# Fitting a minibinder to the β-sheet of a CopG family protein

An exposed β-sheet poses a mixed chemical problem. Its backbone needs precisely aligned hydrogen-bond partners, while its valines and leucines need nonpolar cover that also accommodates the polar side chains among them. Here the sheet belonged to a CopG family ribbon-helix-helix protein from Thermodesulfobacteriota, and the binder was a 64-residue miniprotein.

Target sequence: MQQFKKIETNRTMAKQKTEKVHRISISLPESLTVELDQMVIDGGYQNRSQAVAHMIRNNLDDYYGGKGSQIMAGTVTLVYDESKPNLRQKLVEIKRQYIDTVISSLNVLLENNHSLEVLQVQGPVKTLNTIVKEIRACKGVESCKIALTSTIMPPIHIKEGVNNG

Starting binder sequence: SRERFGPLAPVVFDVSGLRGSSSERKRAQLRSFAAAFRAAASTLTEEAYERVMRQIDEQIRAAQ

The predicted pose of the binder on its target:
């Protein structure tokens, strides 16, 4: 069977409310469909199609994750051994190098010369991954986890920029 | 060994990066910190976790 698909890259469709709709048929387990319908209600979706489209977009973020240019917000949580020489200075240098991305931090001193630190970050996913990679490479960092959030905070008042929405 | 870390007494918070933010923004950031500490609960003793969370709650109230 030969499939013909004309690829159309049209930038004028990036913001459309009236994007063309393709119908697809999907067979799902009954229990999954019941959960989907409940999520439509609880999540404030207008209909099943909107909920499914939202889920597909979210999963496509993972598929395109190697693109790296999407702006995301989140937290980086690390646990490290303060007794390692120069570790705190190396961590400060990383935060300064990525000052446009590392918004704020919270540090909790723990027993046994350890610290738990949480960085609030916002920036391109590629940059977030690079920050995590650099932190994990520091001798004395025992754990470094990133959690992305669904909410992107507006910039701190660094430049004049009032957005209505 | 798998370690859980207890708190030093006192627990030291450094939130200096929140300076200049509106009260609503400070509270939002503190709630985000609380969520991160919840996710790290296995790293902390129950006492350390409760102390950190109590201090975060106090700072949320102070940021009104």
């Amino acid at each position: 069977m030969q499939q013909f698909k004309k690829i159309e890259t049209n930038r004028t469709m990036a913001k459309q409310k009236t994007e063309k709709v393709h119908r697809i048929s999907i067979s799902l387990p009954e229990s999954l469909t019941v959960e989907l319908d409940q999520m439509v209600i609880d999540g404030g979706y207008q209909n099943r199609s909107q909920a499914v489209a939202h889920m597909i977009r979210n999963n496509l973020d993972d598929y395109y994750g190697g693109k790296g240019s999407q702006i995301m917000a989140g937290t980086v949580t690390l646990v490290y051994d303060e007794s390692k020489p120069n570790l705190r200075q190396k961590l400060v240098e990383i935060k300064r190098q990525y000052i446009d991305t590392v918004i704020s931090s919270l540090n909790v001193l723990l027993e046994n010369n350890h610290s738990l630190e949480v960085l609030q970050v916002q920036g391109p996913v590629k940059t977030l991954n690079t920050i995590v990679k650099e932190i994990r490479a520091c001798k004395g960092v025992e754990s470094c986890k990133i959690a992305l959030t669904s909410t992107i905070m507006p910039p701190i008042h660094i430049k004049e920029g009032v957005n209505n929405g | 060994s798998r370690e859980r870390f207890g708190p030093l007494a006192p627990v030291v918070f450094d939130v200096s990066g929140l300076r200049g933010s509106s009260s609503e923004r400070k509270r939002a950031q503190l709630r985000s910190f609380a969520a991160a500490f919840r996710a790290a609960a296995s790293t902390l003793t129950e006492e350390a976790y409760e102390r950190v969370m109590r201090q975060i709650d106090e700072q949320i109230r102070a940021a009104q």

All structures and binding effects below were computed, and none was measured experimentally. Each design was built on and compared with the best sequence so far, called the parent sequence. Target residues are labeled as such, and all others belong to the binder.

## 1. V11I/D14W

Note on V11I/D14W: predicted binding stayed about where it was. Isoleucine at loop position 11 rested against target V108, as valine had. On the binder's strand, D14 only grazed the target, and the much larger tryptophan did little more than brush target S105 and L106. Elsewhere, F37 lost contact with target V108 and V118. The added bulk apparently found little to cover, and neither replacement was kept.

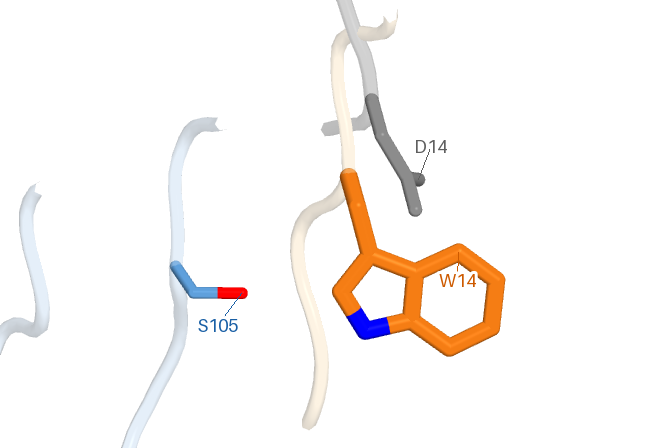
D14W near target S105, with the old side chain in gray, the new one in orange and the target in blue. The close-ups each come from a single predicted structure, whose polar contacts are dashed; the text follows the consensus of the predictions, so the two can differ.

## 2. P7M

Predicted affinity for the P7M variant went up sharply. The loop proline had made no consistent contact, whereas methionine reached target V108. E3 also gained a hydrogen bond to target N112 and L18 met target I103, although F37 lost target V108 and V118. A flexible nonpolar chain plausibly covered the valine better, and removing proline's ring may have let the loop settle. This became the parent sequence.

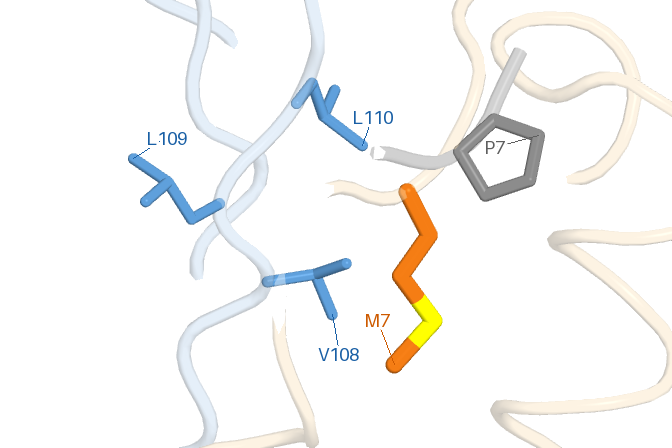
P7M beside target V108, L109 and L110.

## 3. R25Y/Q29V

In models of the complex, R25Y/Q29V bound far more favorably than the parent sequence. Both positions lay in the first helix. R25 had leaned on target I156, while tyrosine lay against target M153 and P154 and hydrogen-bonded to target Q120. V29 still touched that glutamine but lacked the backbone hydrogen bond Q29 had made to it, and L18 lost target I103.

Tyrosine seemed suited to this mixed patch, offering a ring to the nonpolar residues and a hydroxyl to the amide, though its share of the gain was not isolated. Both replacements were carried forward.

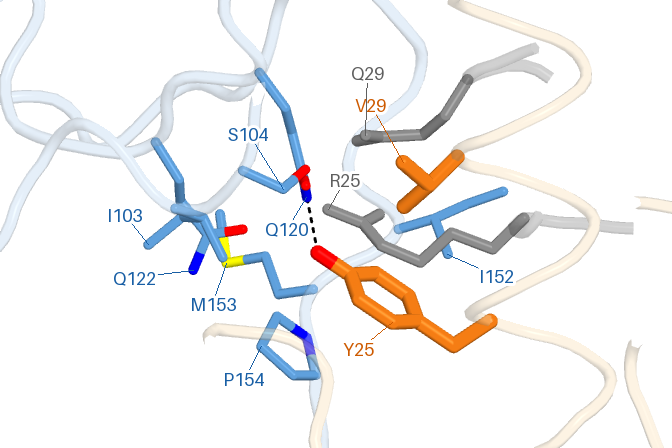
R25Y/Q29V among target residues including Q120, I152, M153 and P154.

## 4. V12T/F37M

V12T/F37M appeared to improve modeled binding to the target. Threonine, β-branched like valine and similarly comfortable in a strand, preserved the backbone hydrogen bond with target N107. In the first helix, M37 touched only target L116, a smaller footprint than phenylalanine's, and V11 lost target V108. These contacts did not explain the gain, and neither replacement could be credited alone. Both entered the parent sequence.

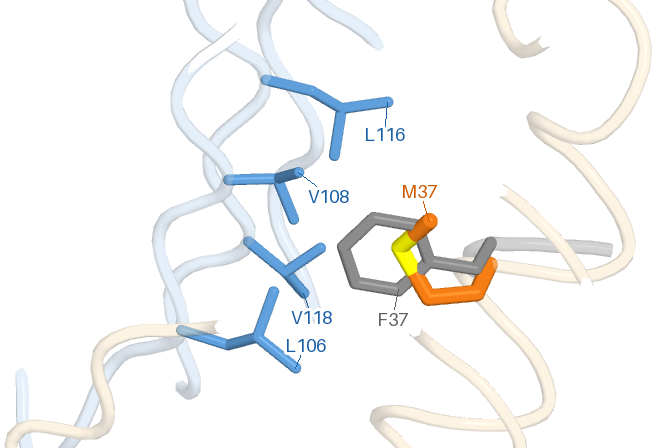
F37M with target L106, V108, L116 and V118.

## 5. T12Y

Following T12Y, predicted binding was essentially unaltered. Tyrosine made the same backbone hydrogen bond with target N107 and added no new contact. This strand position probably contributed mainly through its main chain, which would explain why such different side chains performed alike. T12 stayed.

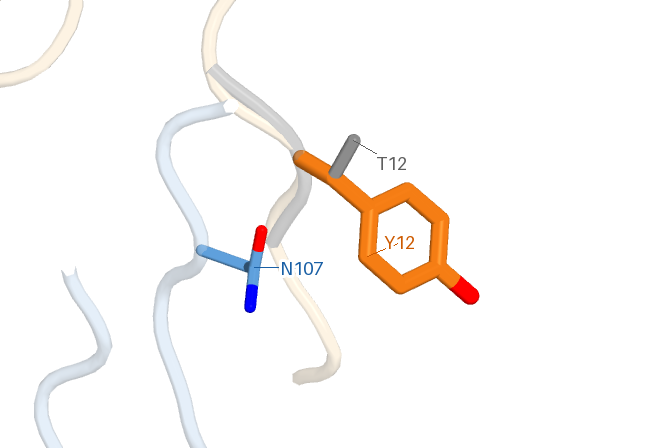
T12Y next to target N107.

## 6. G6R/L8Y

G6R/L8Y versus the parent sequence: weaker predicted binding. Both loop residues kept their backbone hydrogen bonds, and R6 added packing against target E111. However, where L8 had touched target L109, L110 and E111, tyrosine reached only the two leucines.

Farther away, Y25 lost its hydrogen bond to target Q120 and T43 left target V79, while A9 met target L109 and A36 met target T75. The larger ring may have shifted how the binder sat, although the arginine could also have contributed. Neither replacement was retained.

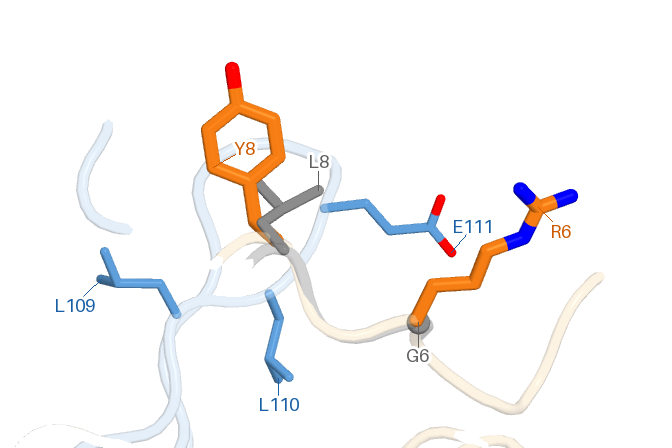
G6R/L8Y alongside target L109, L110 and E111.

## 7. G6E

For G6E, computed binding stayed roughly level. Glutamate preserved glycine's backbone hydrogen bonds to target E111 and also packed against that residue, despite their like charges. Position 6 evidently had room for a side chain, which hinted that L8Y had been the costlier half of the previous design. The parent sequence kept G6.

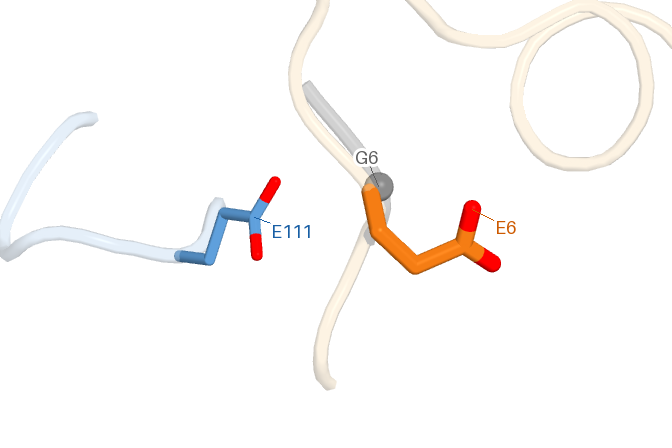
G6E beside target E111.

## 8. F5N/S32N

Predicted affinity for the F5N/S32N variant went down. F5 had spread across target L110, N112 and H114. Asparagine still touched the leucine and hydrogen-bonded to target N112, but no longer reached the histidine. In the first helix, N32 formed a hydrogen bond to target Q120 that serine had not, while Y25 lost its own and T43 left target V79.

The new polar contacts may not have repaid the loss of aromatic coverage, since an amide must shed water to make them. The pair was dropped.

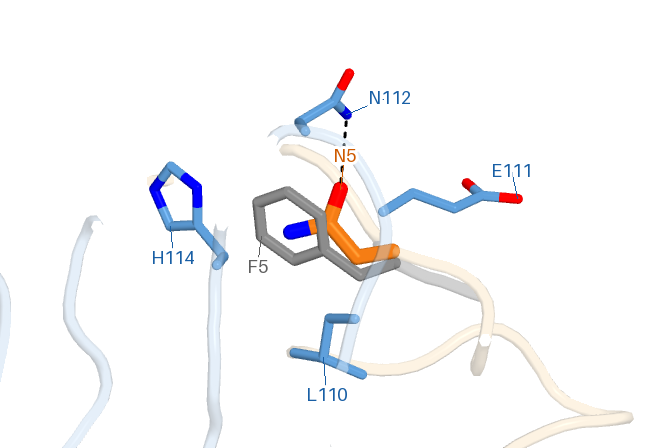
F5N with target L110, E111, N112 and H114, with the old binder overlaid on the new pose.

## 9. M7L

In the modeled complex, M7L bound about as favorably as the parent sequence. Leucine covered target V108 as methionine had, and V11 regained contact with the same valine. This suggested that position 7 needed a nonpolar side chain of sufficient reach, with no special role for sulfur. M7 remained.

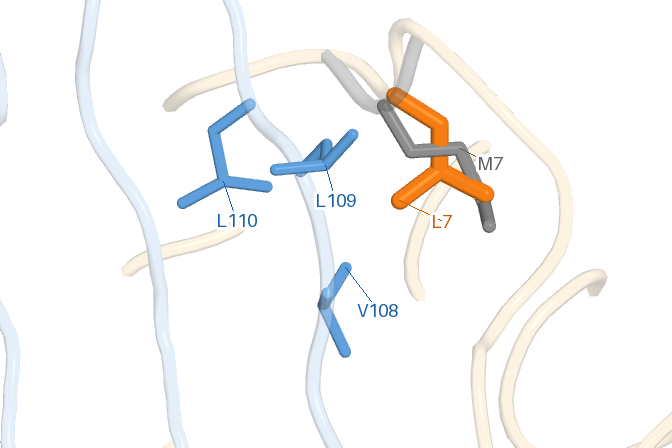
M7L near target V108, L109 and L110.

## 10. L8F/I56V

L8F/I56V appeared to impair predicted binding. Like tyrosine, F8 kept the backbone hydrogen bond to target L109 but lost packing against target E111. In the second helix, shortening I56 to valine left it almost out of reach of target L106.

The wider changes matched design 6, including loss of the hydrogen bond from Y25 to target Q120. That pointed toward a shared effect of a ring at position 8, though thinner packing at 56 may also have mattered. Both replacements were discarded.

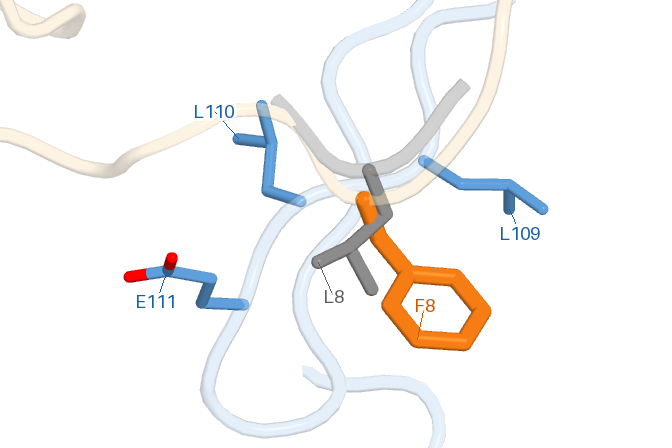
L8F beside target L109, L110 and E111.

## 11. L8F/A36Y

Following L8F/A36Y, computed binding was greatly reduced. F8 again missed target E111. In the first helix, A36 had tucked against target V118, whereas tyrosine lay against target T75 instead. Y25 lost its hydrogen bond to target Q120, and T43 lost target L116.

The drop exceeded that of the other L8F design, suggesting that a large ring fitted poorly where the helix approached the sheet. The parent sequence was unchanged.

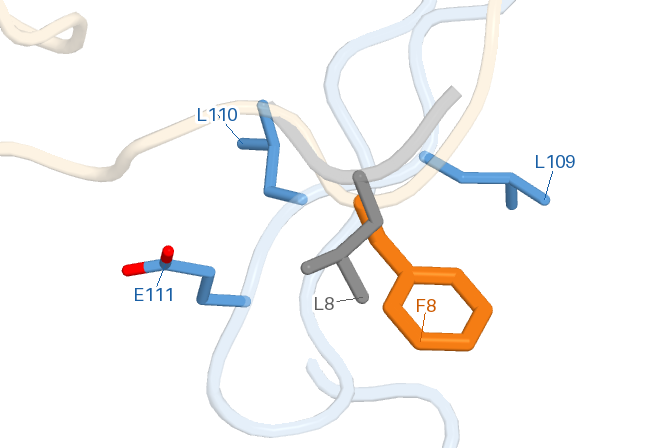
L8F in this design, with target L109, L110 and E111.

## 12. L8N/G17V

L8N/G17V versus the parent sequence: much weaker in the predictions. Asparagine gave up both leucine's packing and its backbone hydrogen bond with target L109. In the loop after the strand, V17 reached target I103 and I156, where glycine had made almost no contact. A few other contacts formed, but L18 left target S104 and Y25 lost its bond to target Q120.

Leucine's nonpolar packing may have held the backbone in position to pair, although a cost from replacing the flexible glycine could not be excluded. Neither replacement was kept.

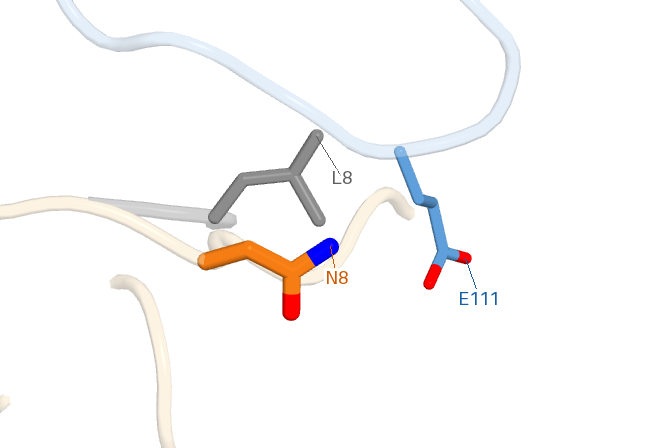
L8N near target E111, with the old binder superimposed on the new pose.

## 13. L44M

With L44M, expected binding held about steady. This loop residue traded target L110 for target L116, which also gained A40 as a neighbor and lost T43. One nonpolar contact seemed to substitute for another, and L44 was retained.

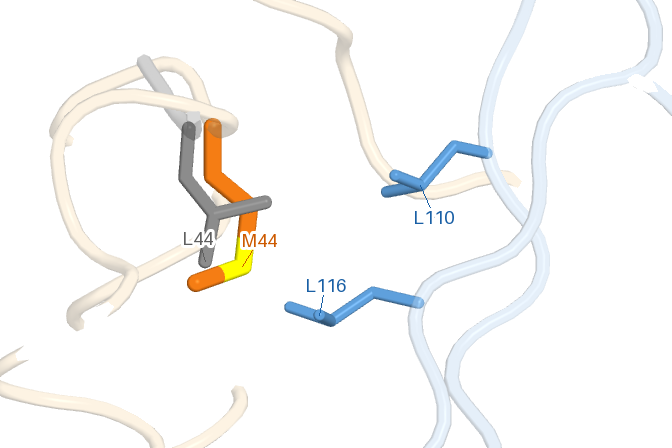
L44M with target L110 and L116.

## 14. F5D/A36T

Predicted affinity for the F5D/A36T variant fell steeply. Aspartate kept none of phenylalanine's contacts, G6 lost its hydrogen bonds to target E111, and M7 came away from target V108. T36 still touched target V118, and some contacts appeared elsewhere, including M37 with target L106.

A small, charged residue in place of the ring probably loosened the whole loop, though crowding by threonine remained possible. The design was set aside.

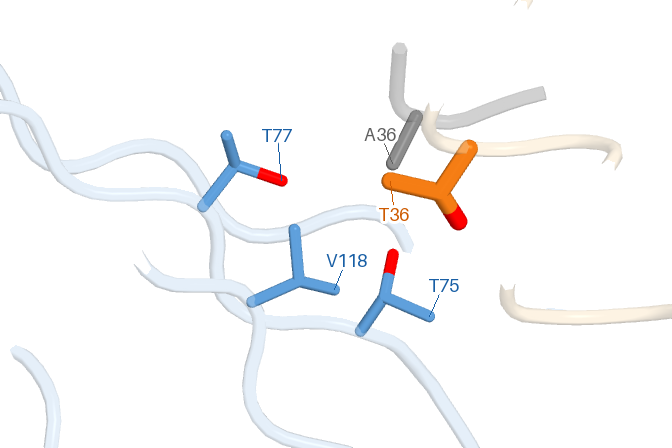
A36T near target T75, T77 and V118.

## 15. S32Q

In the computed complex, S32Q bound about as well as the parent sequence. Serine had only skimmed target T75 and I152, and the longer glutamine brushed target G74, T75, Q120 and T149 without engaging any firmly. Neither polar side chain seemed to contribute much, so S32 stayed.

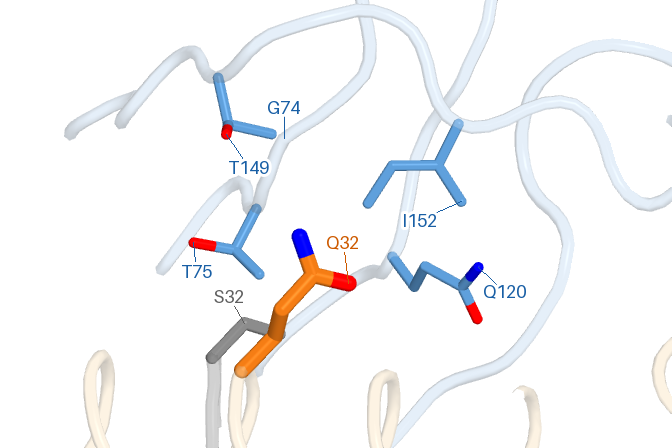
S32Q among target G74, T75, Q120, T149 and I152.

## 16. V29Y

V29Y appeared to weaken modeled binding. Valine had simply rested on target Q120, while tyrosine added a backbone hydrogen bond to it and reached target P154. S32 also bonded to that glutamine. However, Y25, one helical turn away, lost both its hydrogen bond to target Q120 and its contact with target M153. The two rings probably competed for the same patch, and V29 was kept.

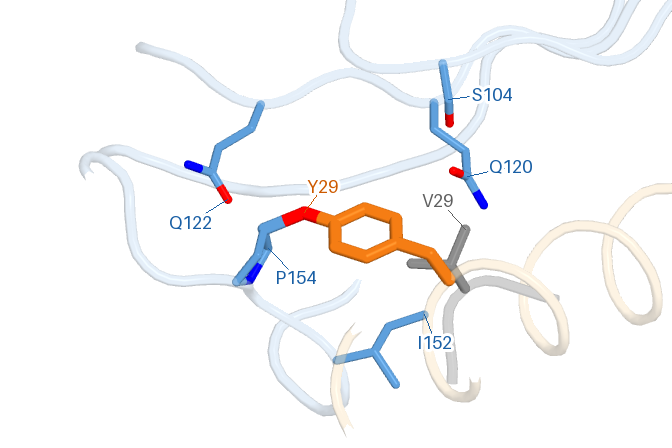
V29Y with target S104, Q120, Q122, I152 and P154.

## What the predictions favored

The best sequence overall was design 4. It carried P7M/V12T/R25Y/Q29V/F37M and was predicted to bind far better than the starting binder.

Final binder sequence: SRERFGMLAPVTFDVSGLRGSSSEYKRAVLRSFAAAMRAAASTLTEEAYERVMRQIDEQIRAAQ

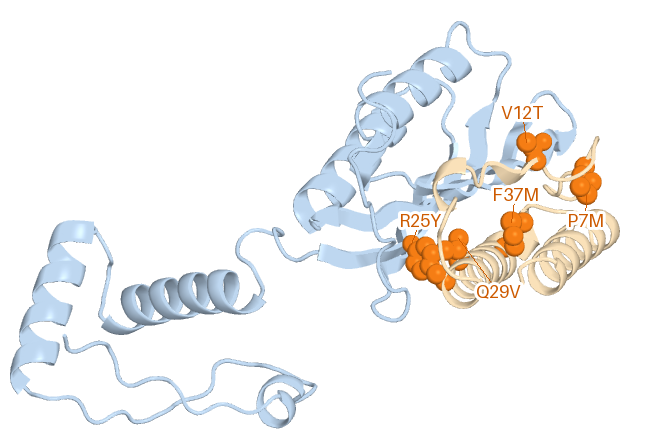
The whole final complex, with the target in pale blue, the binder in pale orange and side chains that differ from the start as orange spheres.

The predictions favored backbone pairing supported by nonpolar packing. G6, L8, T12 and D14 paired with target E111, L109, N107 and S105, respectively. Alongside them, the preferred side chains were phenylalanine at 5, methionine or leucine at 7, and leucine at 8.

In the first helix, the models favored tyrosine at 25 to span target Q120 and the nonpolar loop nearby, a compact valine at 29, and alanine at 36. M37 covered target L116. F33, which was never varied, lay broadly across the sheet and joined F13 and I56 around target L106.

Positions 6, 12, 32 and 44 each tolerated a single replacement without benefit. The predictions argued against a second tyrosine at 29 and, from paired replacements only, against polar residues at 5, rings or asparagine at 8, and extra bulk at 36. New contacts generally failed to help when they came at the expense of the loop's packing or the hydrogen bond from Y25.